Nanobody substitutions against Aspergillus stress response regulator protein 1

Our target is stress response regulator protein 1 from Aspergillus.

Target sequence: MHILIVAHSEIDRHLLRKMCERLGCTVSTVDHGPRALDFLSNPCQRPDLILIDVVDPIMSGPQVTHILRTQPPFTTDAKLQNTPIIGLLEWPGTRGLSEDQRFGFSDFISKPARISHLRSQLRFWARKEIIPPAGLHGQPDILMRLRRGHRGPRSRI

Starting nanobody, numbered sequentially along the chain: QVQLVESGGGLVQAGGSLRLSCVVSGSISSFYLMGWYRQAPGKQRELVAAIFSDGFTYYVDSVKGRFTISKDNAKKTVYLQMNSLKPEDTADYFCNLVDLYRNLPGVWGQGTQVTVSS

Co-folded model of the target and the binder:
Amino acid sequence: MHILIVAHSEIDRHLLRKMCERLGCTVSTVDHGPRALDFLSNPCQRPDLILIDVVDPIMSGPQVTHILRTQPPFTTDAKLQNTPIIGLLEWPGTRGLSEDQRFGFSDFISKPARISHLRSQLRFWARKEIIPPAGLHGQPDILMRLRRGHRGPRSRI
Amino acid sequence: QVQLVESGGGLVQAGGSLRLSCVVSGSISSFYLMGWYRQAPGKQRELVAAIFSDGFTYYVDSVKGRFTISKDNAKKTVYLQMNSLKPEDTADYFCNLVDLYRNLPGVWGQGTQVTVSS
């Protein structure tokens, strides 16, 4: 499972990379939104999940996410449109994201991320890839509710 | 229960050195972050330096080249060597531990005062 980490802080990039690697993931990191957009403009660069800082001095996580969900060429890439985007919140008590700022995110994790919370997110979203290909009738409707924009596991926020 | 005890603060002239120690008591995992923070009067507490369980270190720009964070796993101690101290380094210095494996709140020490006279 390949994870893209978009985080301004060098220490956050290091910690998140080590957590993902400890959970058996491969990791790419970039240090701000424009570099994330550049990385994802290459159709050969398709992570299975994106972790992105909500607050960033160059380009906010909501701005990056909105671009990925609404702007060409990203909108023509079905794999990218179905890629979960998890927002990283600076601390408990957050600035209170509006509905517009939450657009396109799959879920959120508060910093500092703990390995248990990250594991839950990775397990929840990985199930979309475990589903057998079309060709068997009766794909469960519950799996359609795990599309991007739904909340993650209810026991973890 | 994890507890942190800082020591090594004091009064020093500008250009001087101090070594802060943070002793960890209790059980911690092998996957953690420890850091030194400081708070000057009327200011927010800010990160100064951090050390990850794997030895990765981080410093804010204002202390790079002057301060060194290190750890001694056998003594369960994290150090902050502060060289070439400046009056603007005057603050209360706090040690912090976050166990990244366990779902527990981060732990703070009581702090140690560093005063740098001009």

Every structure here is a computational prediction, and every outcome comes from scoring the modelled interface, not from measurement.

We begin with D99F, in the binder's CDR3, which is predicted to destabilize the complex. In the parent, our best design so far, Asp99 only grazes the target's Arg114. With phenylalanine there is no reliable model of the complex. Losing a negative charge near an arginine may matter, but so faint a contact explains little.

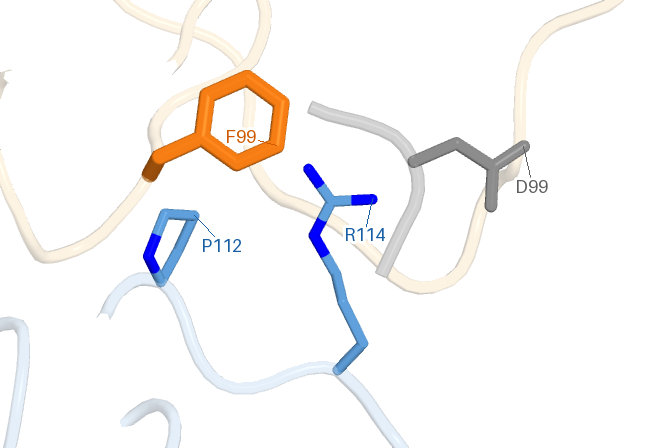
D99F laid onto the parent's pose near target Pro112 and Arg114, with the old side chain gray, the new one orange and target residues blue. Dashes in these pictures mark polar contacts in a single prediction; the discussion ignores those that don't recur across predictions.

F56L, in CDR2, gives a poorer predicted binder. The parent's Phe56 rests against Glu10, Ile11 and His14 on a target helix. Leucine is still hydrophobic, but may be too small to cover that surface as a flat ring does. Its own placement is uncertain.

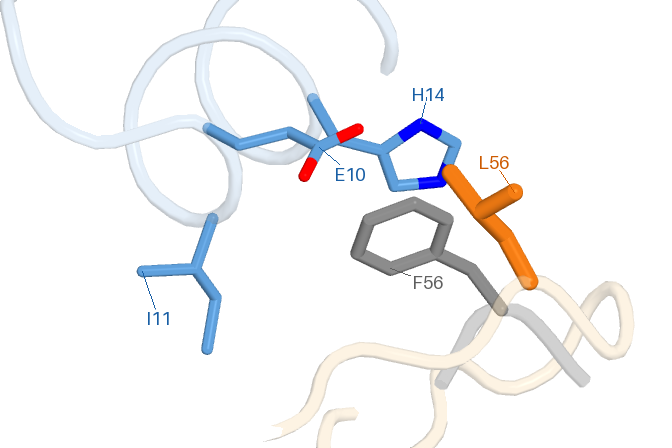
F56L beside target Glu10, Ile11 and His14.

L104K, in CDR3, is inferior by the score. Leu104 hydrogen-bonds to the target's Arg114 through its backbone, which lysine could in principle also do. The variant cannot be placed with confidence, but a new positive charge near that arginine is a plausible liability.

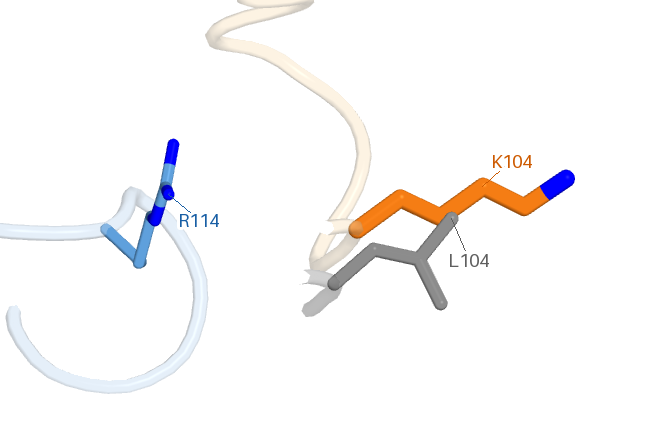
L104K beside target Arg114.

With L33F, in CDR1, the nanobody is predicted to bind more weakly. Leu33 lies against the target's Ile11, a natural pairing of aliphatic side chains. A rigid ring may be too bulky here, though we have no dependable structure to check.

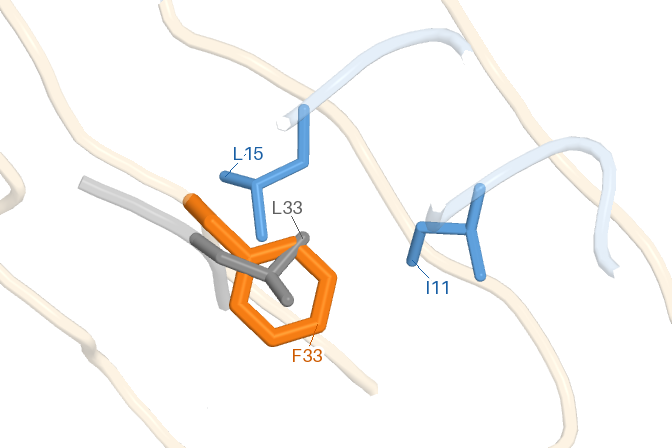
L33F beside target Ile11 and Leu15.

N103G, in CDR3, is predicted to destabilize the complex. Asn103 only brushes the target's Arg114 and Ser116, and the glycine design has no well-defined binding mode. Removing the side chain gives up a polar group and may loosen the loop.

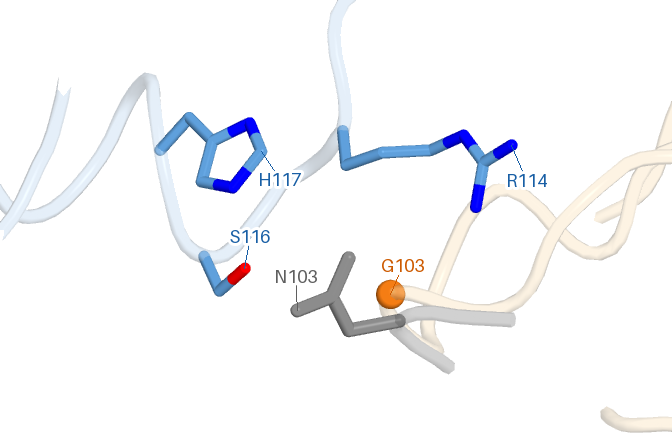
N103G laid onto the parent's pose near target Arg114, Ser116 and His117.

V98R, also in CDR3, is superior by the score. Val98 hardly reaches Pro112 and Arg114 in the target's loop, whereas the longer arginine hydrogen-bonds to the backbone of Ala113. A backbone carbonyl can accept such a bond even with a positive side chain next door.

Other contacts adjust too. The binder's Phe52 trades the target's Lys18 for Ile11, its Leu100 gains Leu15, and its Asn103 forms a hydrogen bond to Ser116. Meanwhile the target's Ile115 loses its backbone hydrogen bond with Leu100 and its packing with Tyr101. The benefit may therefore reflect the whole rearrangement. This design becomes the parent.

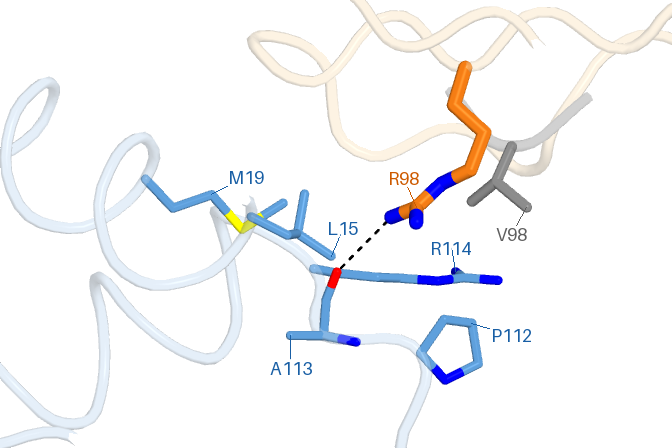
V98R beside target Leu15, Met19, Pro112, Ala113 and Arg114.

F31L, in CDR1, yields a far poorer predicted binder. Phe31 lies across the target's Lys18, Met19 and Arg22, where a ring can meet both the methionine and the long stems of the charged residues. Leucine probably covers less of this patch, and no convincing complex emerges.

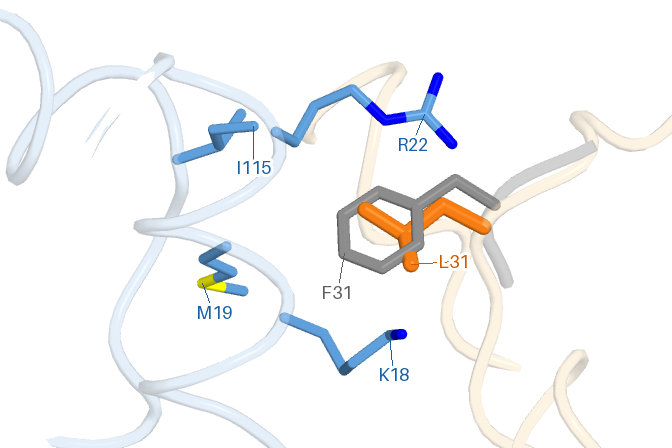
F31L beside target Lys18, Met19, Arg22 and Ile115.

F31R, at the same position, is predicted to bind much more weakly, again without a trustworthy structure. Arginine would bring positive charge toward the target's Lys18 and Arg22. Since neutral leucine also fares badly, the simplest shared explanation is the loss of the aromatic ring.

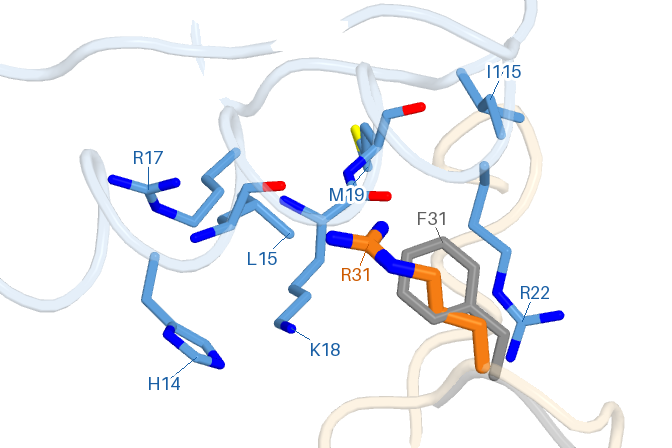
F31R laid onto the parent's pose, with target residues including Lys18, Met19 and Arg22.

R98S is far inferior by the score. Serine can donate a hydrogen bond, but is probably too short to reach the target's Ala113 backbone as Arg98 does, and the binding geometry becomes uncertain. Together with the original valine, this suggests that reach matters here.

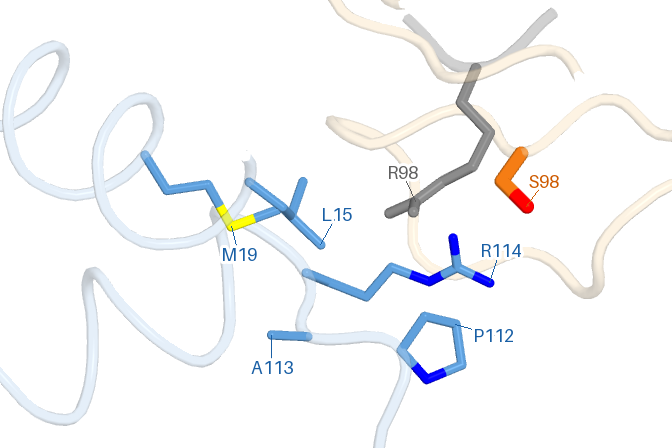
R98S beside target Leu15, Met19, Pro112, Ala113 and Arg114.

D54Q, in CDR2, is predicted to destabilize the complex greatly. Asp54 makes a hydrogen bond to the target's His14 and a salt bridge with Lys18. Glutamine is longer and neutral, so it cannot keep the salt bridge. That is the likely cost, although the variant's position is unresolved.

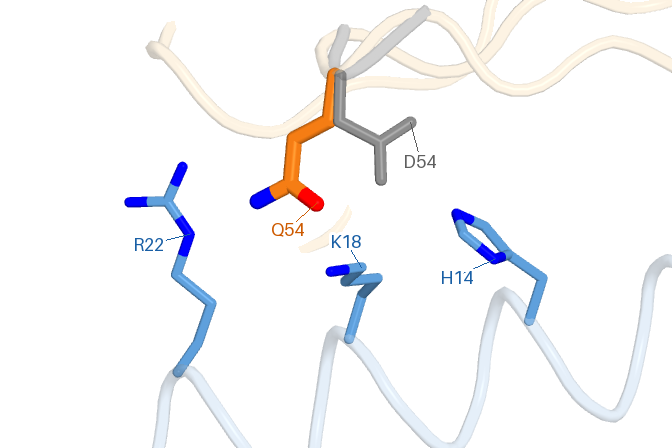
D54Q laid onto the parent's pose near target His14, Lys18 and Arg22.

F52H, also in CDR2, makes a much poorer predicted binder. Phe52 nestles against the target's Ile11, His14 and Leu15, a largely hydrophobic patch. Histidine keeps a ring, but a smaller, more polar one, which presumably suits this surface less well. The prediction offers no firm placement for it.

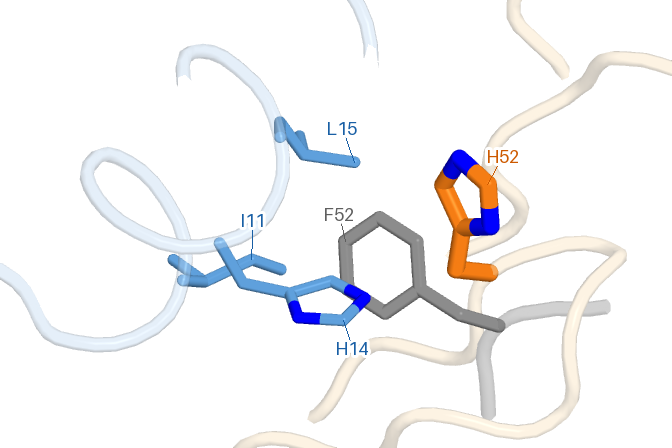
F52H beside target Ile11, His14 and Leu15.

With Y101D, in CDR3, the nanobody is predicted to bind much more tightly. In the parent, Tyr101 has only a glancing contact with the target's Ile115. Aspartate instead sits against the target's Arg22 and forms a salt bridge with it. A large side chain that was doing little thus gives way to a complementary charge, which probably explains the gain. We carry this substitution forward alongside V98R.

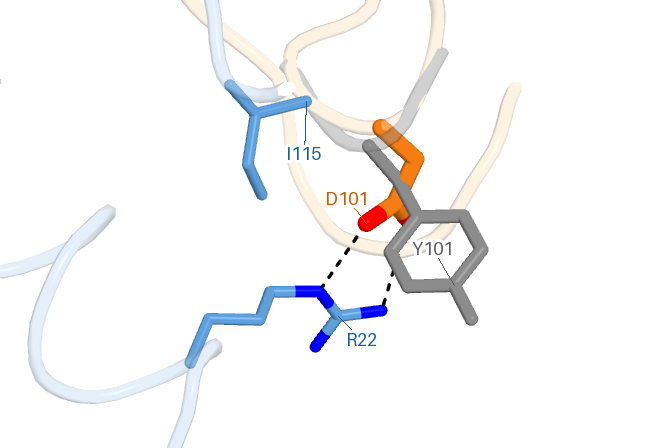
Y101D beside target Arg22 and Ile115.

F56Y is inferior by the score. Like Phe56, the tyrosine lies against the target's Glu10 and His14, and it adds a hydrogen bond to Glu10. The contacts do not explain the decline. Perhaps the new bond does not repay the cost of taking polar groups away from water.

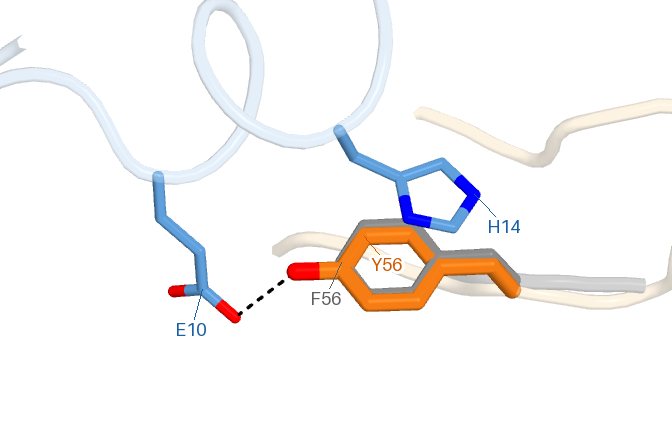
F56Y beside target Glu10 and His14.

R102P, in CDR3, is predicted to bind far more weakly. Arg102 only skims the target's Ile115, while proline makes contact with Pro112 and Ala113, but the nanobody shifts on the target. The binder's Tyr32 and Leu100 now meet Lys18, and its Asp99 forms a salt bridge with Arg22. Its Phe31, however, loses Lys18, Met19 and Arg22. Proline's constrained backbone may reshape the loop, and the new contacts apparently cannot replace that aromatic packing.

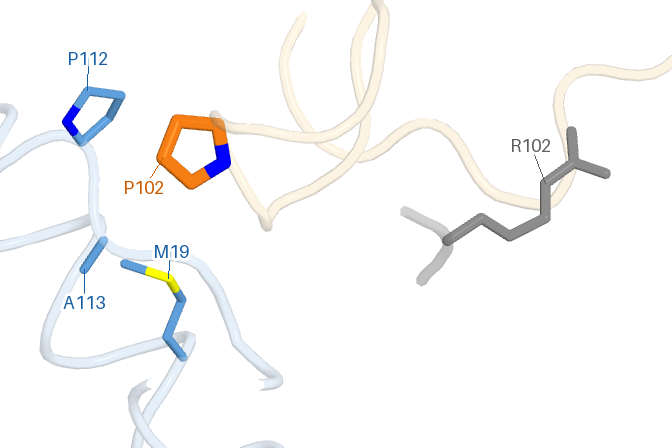
R102P near target Met19, Pro112 and Ala113, with the parent laid onto the new pose.

Y58M, in CDR2, is predicted to destabilize the complex substantially. Tyr58 covers the target's Glu10 and Ile11, whereas methionine retains only Ile11. The binder's Asn103 gains a hydrogen bond to the target's Arg114, but that seems not to compensate for exchanging a broad ring for a narrow, flexible chain.

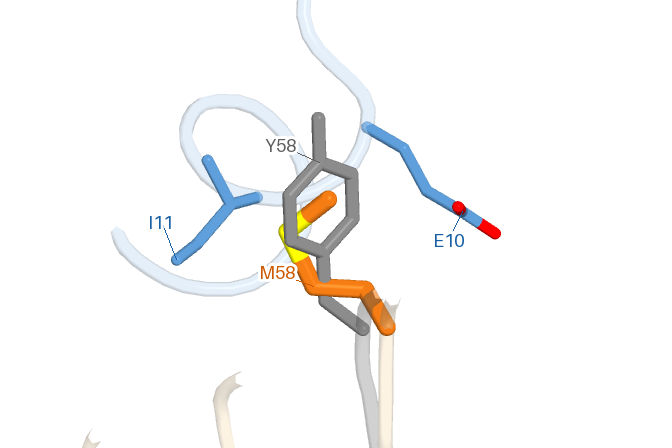
Y58M beside target Glu10 and Ile11.

The best design overall is V98R+Y101D. It is a far better predicted binder than the starting nanobody, although confidence in its modelled interface is only moderate.

Final sequence: QVQLVESGGGLVQAGGSLRLSCVVSGSISSFYLMGWYRQAPGKQRELVAAIFSDGFTYYVDSVKGRFTISKDNAKKTVYLQMNSLKPEDTADYFCNLRDLDRNLPGVWGQGTQVTVSS

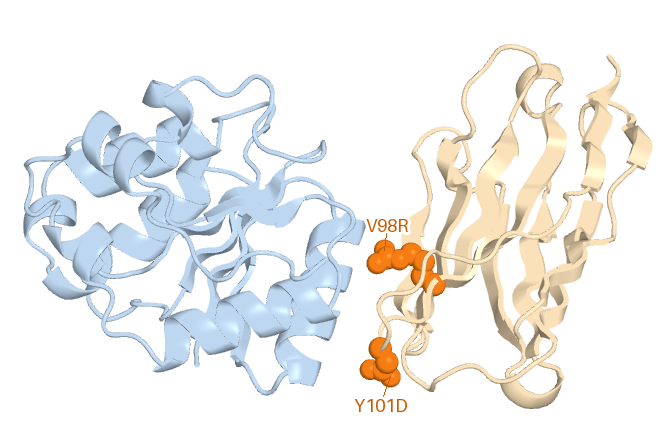
The final complex, with the target pale blue, the binder pale orange and the side chains changed by V98R+Y101D as orange spheres.

So what does this target want? The predictions favor aromatic side chains along its helix from Glu10 to Arg22: phenylalanine at binder positions 31, 52 and 56, and tyrosine at 58. The binder's Leu100 adds hydrophobic contact with Leu15 and Met19, though it is never varied here. The helix's positive charges are well matched by aspartates, with the binder's Asp54 meeting Lys18 and His14, and its Asp101 meeting Arg22. Toward the target's loop and the helix that follows, the models favor hydrogen bonding, with the binder's long Arg98 reaching the Ala113 backbone and its Asn103 meeting Ser116.

The predictions argue against shrinking those aromatic side chains or making them more polar, neutralizing position 54, or shortening position 98. They also disfavor phenylalanine at 33 or 99, proline at 102, glycine at 103 and lysine at 104. An extra hydrogen bond is not enough by itself. What the models favor is adding complementary contacts from underused CDR3 positions while the aromatic side chains stay seated on the helix.